# Reading a Nanobody Interface on Bacterial Serine Acetyltransferase

## The starting complex

The target is serine acetyltransferase from bacteria, an enzyme that catalyzes the first step in making cysteine from serine. The sequence used may be a single domain of it. The binder is a nanobody, a single antibody domain that reaches its target mainly through three loops, CDR1 to CDR3. Every structure and every outcome below is computed, a model's estimate of how well the two surfaces fit, and nothing here has been measured in the laboratory.

Target sequence: MSLKECFTLDIYSRTKNFPGFGFILKNLIFDPGYRVVVYYRLSIFFKRLQFLKLFFYLISKLIIIRLCRVPGVELRTQFDIGEDLKVYHPHDIVIGAGARVGKNVTIFNGVTLGARILKELDETQENLTRYPVVGDGVTIFSGAKIIGPVTVGNNSIVGANSVVNKSFPERSVIAGAPARLITIRKGGSQ

Starting nanobody: QVQLQESGGGLVQAGGSLKLSCTASGLDVSENILGWFRQIARKKREFVASIYPYVPRTNYLDSVKGRFIISRDDAKNTLYLQMNSLKPEDTAVYYCAALVTLEDGGPAHDKLYWGQGTQVTVSS

Predicted starting complex, target first:
Amino acid sequence: MSLKECFTLDIYSRTKNFPGFGFILKNLIFDPGYRVVVYYRLSIFFKRLQFLKLFFYLISKLIIIRLCRVPGVELRTQFDIGEDLKVYHPHDIVIGAGARVGKNVTIFNGVTLGARILKELDETQENLTRYPVVGDGVTIFSGAKIIGPVTVGNNSIVGANSVVNKSFPERSVIAGAPARLITIRKGGSQ
Amino acid sequence: QVQLQESGGGLVQAGGSLKLSCTASGLDVSENILGWFRQIARKKREFVASIYPYVPRTNYLDSVKGRFIISRDDAKNTLYLQMNSLKPEDTAVYYCAALVTLEDGGPAHDKLYWGQGTQVTVSS
Repeated sequence: MSLKECFTLDIYSRTKNFPGFGFILKNLIFDPGYRVVVYYRLSIFFKRLQFLKLFFYLISKLIIIRLCRVPGVELRTQFDIGEDLKVYHPHDIVIGAGARVGKNVTIFNGVTLGARILKELDETQENLTRYPVVGDGVTIFSGAKIIGPVTVGNNSIVGANSVVNKSFPERSVIAGAPARLITIRKGGSQ
Repeated sequence: QVQLQESGGGLVQAGGSLKLSCTASGLDVSENILGWFRQIARKKREFVASIYPYVPRTNYLDSVKGRFIISRDDAKNTLYLQMNSLKPEDTAVYYCAALVTLEDGGPAHDKLYWGQGTQVTVSS
């Protein structure tokens, strides 16, 4: 991921052409959801620079602490989040260290992608298998909690305040606490 | 009852390839997170690879990334690990694992099932 991509990866779906500087600046000023995603991309960019690793690691941590913690957004995942991440009302959002998030995902305020404890595994790299995987094109409405080693299939919708503690196939409409399948969306169209 | 049975282990020269299989019964490989772990002598089991249901997502230990390929065959209810460019440090007992979410009228909970293991030995 290049420095330029930190600003462009999450805005492609908003324009038919390559986004110019003015369009990027407008969204940085007026779209707080886009802004916190850009800060997340920048933190990853600096963390991954190989020369002067300690210096760029510290810059990455400063970005996360100062620019994400203040609005209450914790994008802690060690994995790449797919392009065109849309964040609406960037408050009280937690994406845990082992969570995986696909392309074209939409996340509202109060969403948590969190771990569940597996007593059989040590607190090592195995912790990363205790987190959810969210497929491409998933929409996660306000306050939904997706917890544990579960998969939300591509193009699914997770209803507001749902607690997702099991896996669901693609195009699922999921709601409730505990969440249950409401219906399967028809393929081929929105 | 969930059972996992590994096969395909053996002795191979460095640079060689080996394909492990894990046949499952009592669970559906298409609905569960599956993975491979390995245990080098006198060490704790370490994660090697995992594959997720419903999305084309896999996860790999950094040292095997690009050399190992996890896959599954839903029709045969079987998990695979294709191991290429094998190194002596890959010598271990390899375990198939399945993470099964259980619901019994209360909140869902998880159980991790293990196979018996298959020995892979890579000679220099």

Residues are numbered sequentially along each chain as shown, not by an antibody scheme.

In the starting pose, the nanobody's CDR2 lies against target loops. Its Tyr54 rests on target Ser167, Phe168 and Pro169, its Pro53 makes a backbone hydrogen bond to target Thr151, and its Asn59 hydrogen-bonds to target Arg100. CDR3 carries more of the charge: binder Glu103 pairs with target Arg180 and binder Asp110 with target Arg116, while binder Leu99 and Leu112 cover nonpolar ground around target Leu118, Pro149 and Leu121. Framework residues join in, with binder Phe37 and Trp114 against target Leu121, and binder Lys44 in a salt bridge with target Asp122.

Each trial below changes one binder residue in the running best, which at first is this starting design.

## 1. Trial 1: Y54H

For the nanobody in complex with the enzyme, the Y54H mutation is predicted to be an affinity-neutral change, and the running best stays as it was. Tyr54, in CDR2, touches target Ser167, Phe168 and Pro169. His54 keeps Phe168 and Pro169 but gives up Ser167. Histidine is smaller than tyrosine yet still aromatic, which may be why the central contacts survive. Elsewhere, binder Leu112 gains a backbone hydrogen bond to target Glu120.

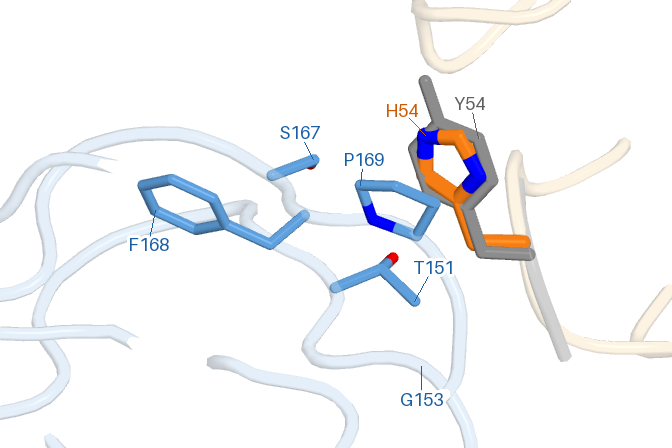
Close-up of Y54H, with the old side chain in gray, the new one in orange and target residues Thr151, Gly153, Ser167, Phe168 and Pro169 in blue. These views use one predicted model apiece and draw its polar contacts as dashes; some don't hold up in repeat predictions, and the text doesn't count them.

## 2. Trial 2: Y54G

Y54G is predicted to make a far worse binder, so Tyr54 stays. The ring that lies on target Ser167, Phe168 and Pro169 is gone, and the model no longer settles on a placement it can trust, so no new contacts can be read. Glycine has no side chain to cover this patch, which probably accounts for much of the loss.

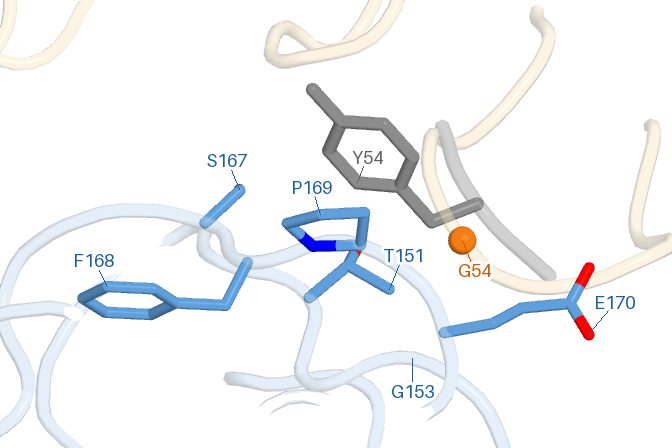
Close-up of Y54G, with target residues Thr151, Gly153, Ser167, Phe168, Pro169 and Glu170.

## 3. Trial 3: V55I

Under the V55I mutation, interaction with the target is predicted to be essentially unaffected, and Val55 is retained. Val55, the next residue in CDR2, sits against target Thr151. Ile55 reaches further, touching target Val133, Gly135 and Gly153 as well as Thr151. The larger nonpolar side chain plausibly explains the wider contact, but the extra contact brings no predicted gain.

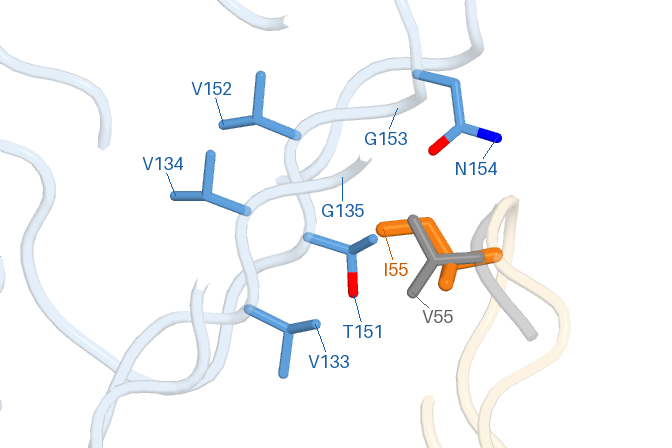
Close-up of V55I, with target residues Val133, Val134, Gly135, Thr151, Val152, Gly153 and Asn154.

## 4. Trial 4: L99M

The nanobody is altered by L99M, and its grip on the target is predicted to stay about as it was; the running best is unchanged. Leu99 in CDR3 lies against target Leu118 and Pro149, and Met99 holds the same two residues. Both side chains are nonpolar and similar in size, which likely makes them interchangeable here. A new contact between binder Thr101 and target Lys166 does not shift the outcome.

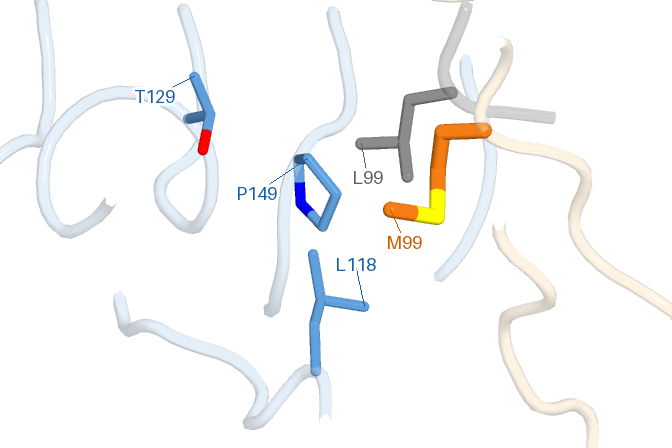
Close-up of L99M, with target residues Leu118, Thr129 and Pro149.

## 5. Trial 5: Y54N

The effect of Y54N on binding is predicted to be strongly unfavorable, and the mutation is not kept. Tyr54 again loses its place on target Ser167, Phe168 and Pro169, and the model offers no dependable pose for Asn54. Asparagine is smaller, polar and not aromatic, so it is probably a poor substitute against phenylalanine and proline.

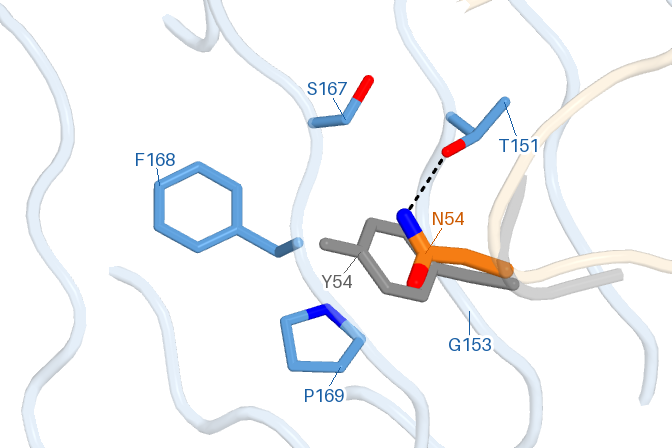
Close-up of Y54N, with target residues Thr151, Gly153, Ser167, Phe168 and Pro169.

## 6. Trial 6: H109E

For the nanobody in complex with the enzyme, H109E is predicted to be an affinity-neutral change, and His109 remains. This CDR3 residue has no lasting contact with the target, and neither does Glu109. With nothing to gain or lose at the surface, a flat result is unsurprising, even though the mutation introduces a negative charge.

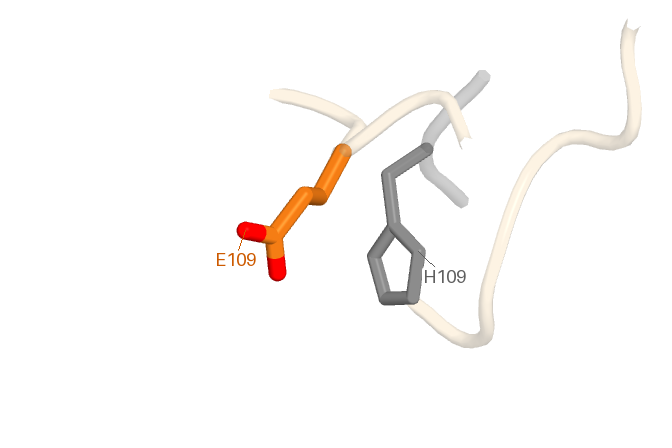
Close-up of H109E, where no target residue is close enough to be drawn.

## 7. Trial 7: D110P

D110P is predicted to make a better binder, and it is carried forward into the running best. Asp110, in CDR3, forms a salt bridge with target Arg116 and also touches target Leu118 and Pro149. Pro110 gives up the salt bridge but keeps contact with all three residues. A nonpolar side chain may simply suit Leu118 and Pro149 better than a charged one.

The surroundings shift too. Binder Glu103 gains a salt bridge with target Lys166, binder Thr101 touches that same lysine, and binder Phe47 reaches target Leu128, while binder Pro53 loses its backbone hydrogen bond to target Thr151. The gain cannot be assigned to any one of these.

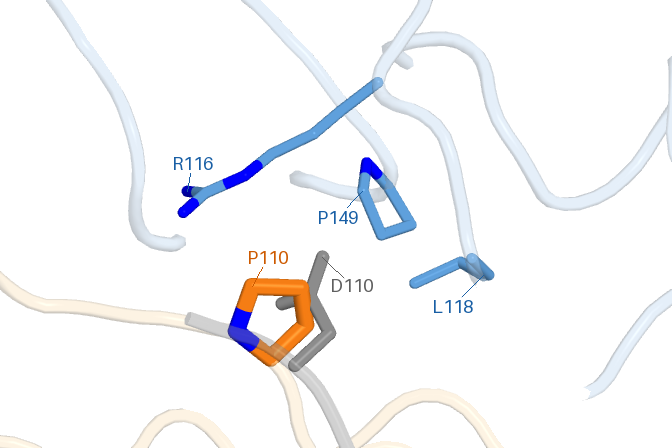
Close-up of D110P, with target residues Arg116, Leu118 and Pro149.

## 8. Trial 8: A108P

Under the A108P mutation, interaction with the target is predicted to be favored, and the running best now carries both D110P and A108P. Ala108, also in CDR3, makes a backbone hydrogen bond to target Arg116. Pro108 loses that bond and instead lies against target Asn165 and Pro178. Its larger nonpolar side chain probably offers more surface, enough to outweigh the lost bond. Binder Pro53 regains its backbone hydrogen bond to target Thr151, while binder Phe47 lets go of target Leu128.

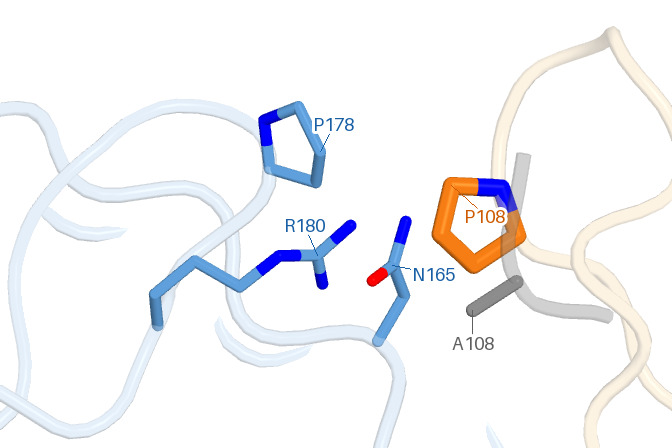
Close-up of A108P, with target residues Asn165, Pro178 and Arg180.

## 9. Trial 9: H109N

The nanobody is altered by H109N, and its grip on the target is predicted to be loosened, so His109 stays. In this background His109 just grazes target Arg116, and Asn109 has no lasting contact. That is a small local loss. The larger one may lie nearby, where binder Glu103 drops its salt bridge with target Arg180. Binder Tyr52 also loses a hydrogen bond to the backbone of target Leu128, although binder Asn59 gains one there and binder Phe47 newly touches target Gln125 and Leu128.

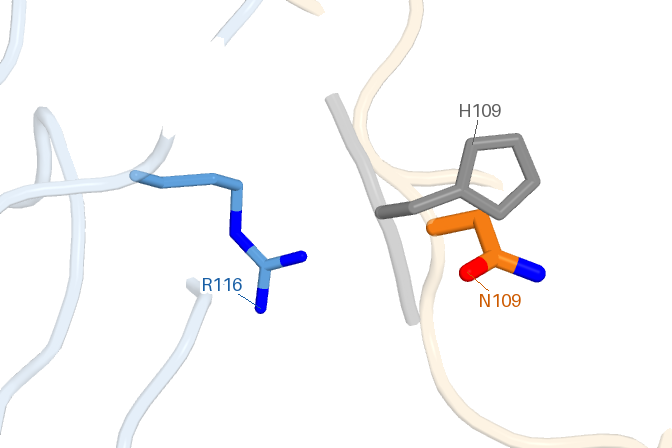
Close-up of H109N, with target residue Arg116.

## 10. Trial 10: T58D

The effect of T58D on binding is predicted to be strongly unfavorable, and Thr58 is kept. The contacts do not explain why. Thr58, in CDR2, makes a backbone hydrogen bond to target Arg100, and Asp58 makes it too. Neighboring binder Arg57 even gains a salt bridge with target Asp136.

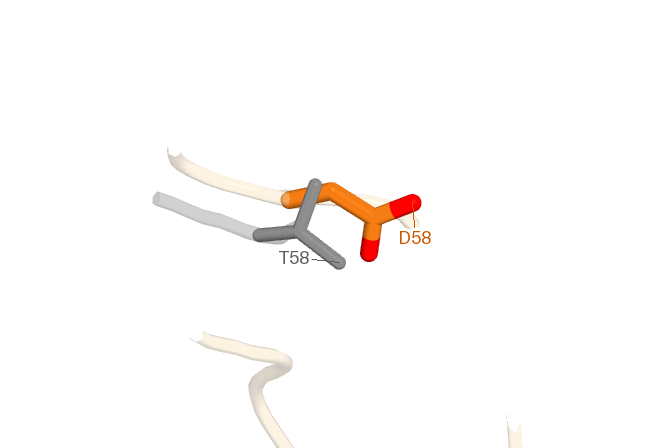
Close-up of T58D, where no target residue is close enough to be drawn.

## 11. Trial 11: Y54D

For the nanobody in complex with the enzyme, Y54D is predicted to be a sharply affinity-reducing change, and it is set aside. In the running best, Tyr54 touches target Thr151 as well as Ser167, Phe168 and Pro169. With Asp54, no trustworthy pose emerges. A small, charged side chain is likely a poor match for the phenylalanine and proline that the ring covers.

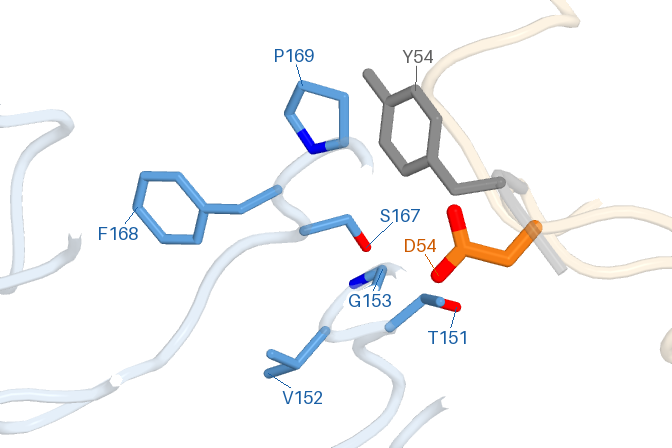
Close-up of Y54D, the variant laid onto the earlier design's pose, with target residues Thr151, Val152, Gly153, Ser167, Phe168 and Pro169.

## 12. Trial 12: Y54H

Y54H, now tried in the improved background, is predicted to make a far worse binder, and Tyr54 stays. His54 still rests on target Phe168 and Pro169 but loses Thr151 and Ser167. The smaller ring may cover too little here. Yet the same mutation was neutral in the starting design, with similar remaining contacts, so the size of this drop is not fully explained.

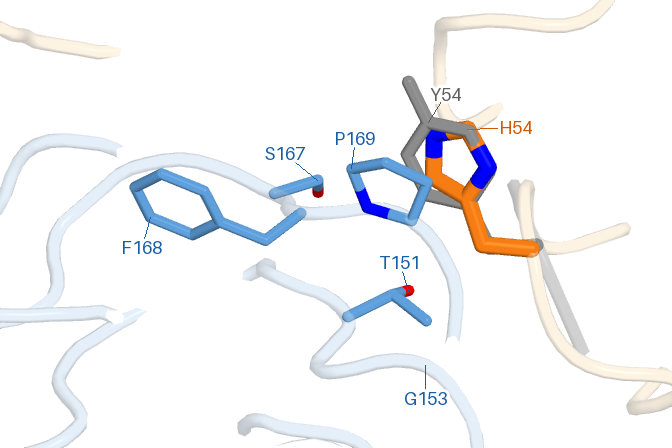
Close-up of Y54H, with target residues Thr151, Gly153, Ser167, Phe168 and Pro169.

## 13. Trial 13: Y54P

Under the Y54P mutation, interaction with the target is predicted to be strongly disfavored, and the running best is unchanged. Tyr54's contacts with target Thr151, Ser167, Phe168 and Pro169 have no reliable replacement, because the model finds no firm pose. Proline is nonpolar, so greasiness alone is apparently not enough; the size and aromatic character of tyrosine seem to matter.

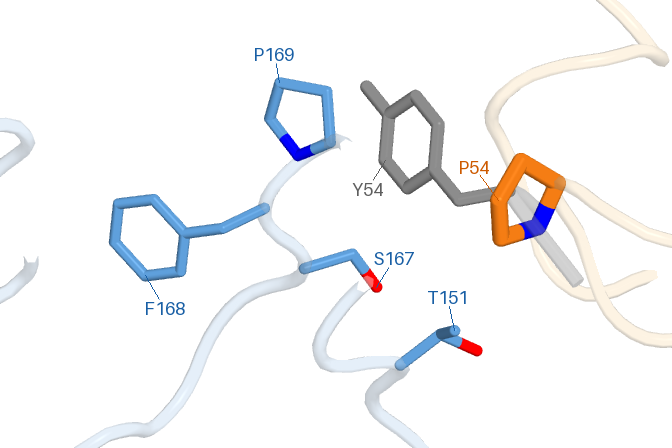
Close-up of Y54P, with target residues Thr151, Ser167, Phe168 and Pro169.

## 14. Trial 14: H109R

The nanobody is altered by H109R, and its grip is predicted to be loosened; His109 remains. Arg109 grazes target Arg116 just as His109 does, so the local contact hardly changes. Binder Glu103 loses its salt bridge with target Arg180, as it does with H109N, and that shared loss is a plausible reason for both results. Binder Arg57 also leaves target Val133.

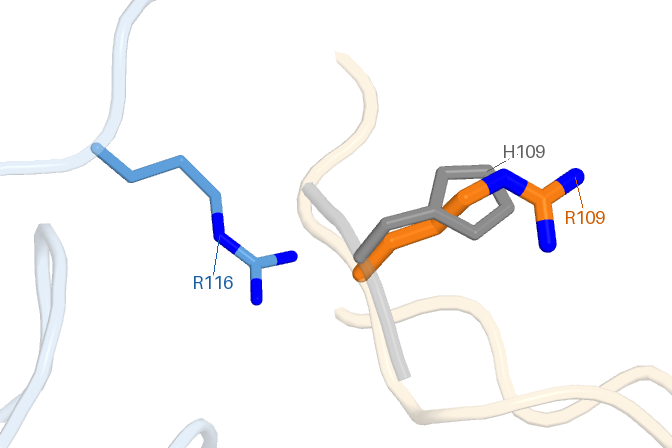
Close-up of H109R, with target residue Arg116.

## 15. Trial 15: T58L

The effect of T58L on binding is predicted to be unfavorable, and Thr58 is kept again. The backbone hydrogen bond from Thr58 to target Arg100 disappears, leaving Leu58 with only a glancing touch on that arginine. Losing the bond may contribute, but it cannot be the whole story at this position, since T58D keeps it and fares badly too.

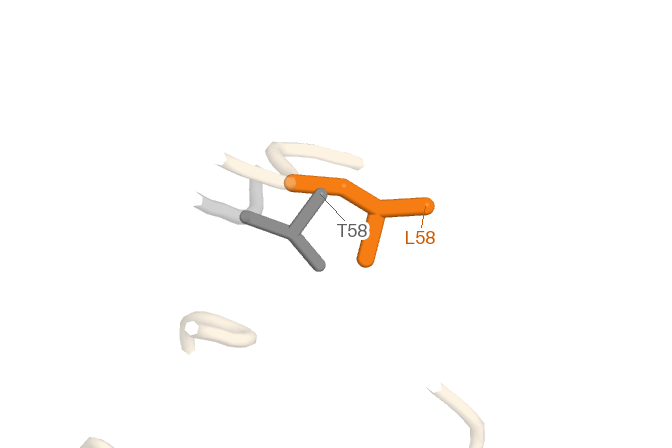
Close-up of T58L, where no target residue is close enough to be drawn.

## 16. Trial 16: S50N

For the nanobody in complex with the enzyme, S50N is predicted to be an affinity-enhancing change, and it is carried forward. Ser50, in CDR2, hydrogen-bonds to target Thr129. Asn50 instead uses its side chain to bond to the backbone of target Leu128. Asparagine's longer polar side chain probably allows this exchange. Binder Phe47 also gains target Gln125 and Leu128, while binder Tyr52 loses its hydrogen bond to the Leu128 backbone, so the benefit may be shared.

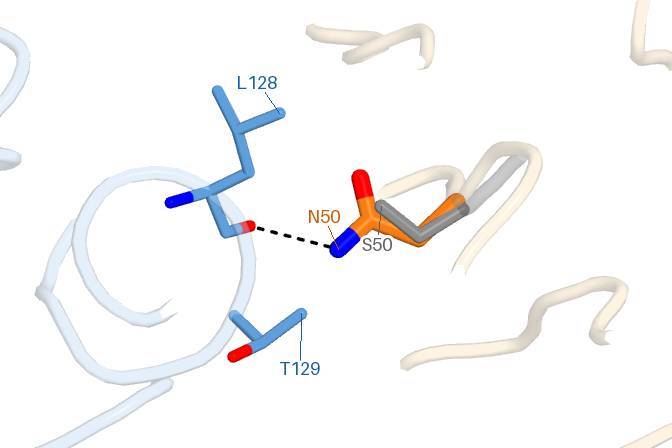
Close-up of S50N, with target residues Leu128 and Thr129.

## The final design

The overall best is the design from the last trial, carrying D110P, A108P and S50N. It is predicted to bind far better than the starting nanobody, and its modeled interface is confident.

Final nanobody: QVQLQESGGGLVQAGGSLKLSCTASGLDVSENILGWFRQIARKKREFVANIYPYVPRTNYLDSVKGRFIISRDDAKNTLYLQMNSLKPEDTAVYYCAALVTLEDGGPPHPKLYWGQGTQVTVSS

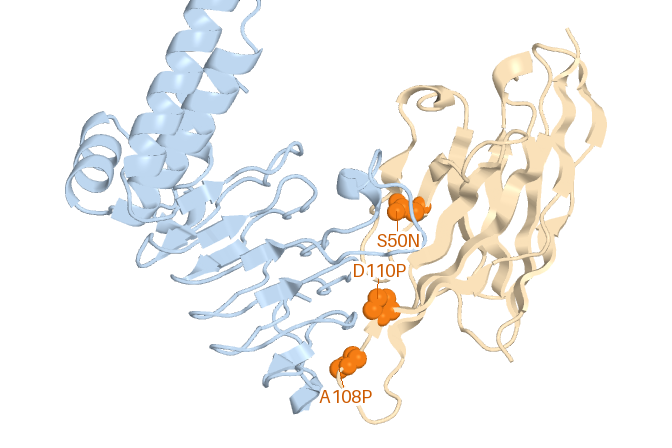
The whole final complex, with the target in pale blue, the binder in pale orange and the side chains that differ from the start as orange spheres.

## What this target wants from a binder

The predictions favor a large aromatic side chain at binder position 54, resting on target Thr151, Ser167, Phe168 and Pro169. Tyrosine is the safe choice: glycine, asparagine, aspartate and proline all fail badly, and histidine is tolerated only in the starting background.

In CDR3, they favor proline at 110, near target Arg116 and Leu118, and proline at 108, against target Asn165 and Pro178. Each rests on a single substitution, accompanied by shifts elsewhere. Position 99 needs a nonpolar side chain for target Leu118 and Pro149, and leucine or methionine will do. Glu103 is worth protecting, since in the final model it pairs with both target Lys166 and Arg180. Position 109 is best left as histidine: asparagine and arginine weaken the later design, while glutamate was neutral only in the starting one.

In CDR2, asparagine at 50 is favored over serine for reaching the backbone of target Leu128. Position 55 accepts valine or isoleucine. Threonine at 58 should stay, as both aspartate and leucine are predicted to hurt, for reasons the contacts only partly show.

Above all, the predictions advise against shrinking the side chain at 54, and against judging a mutation by its contact tally alone.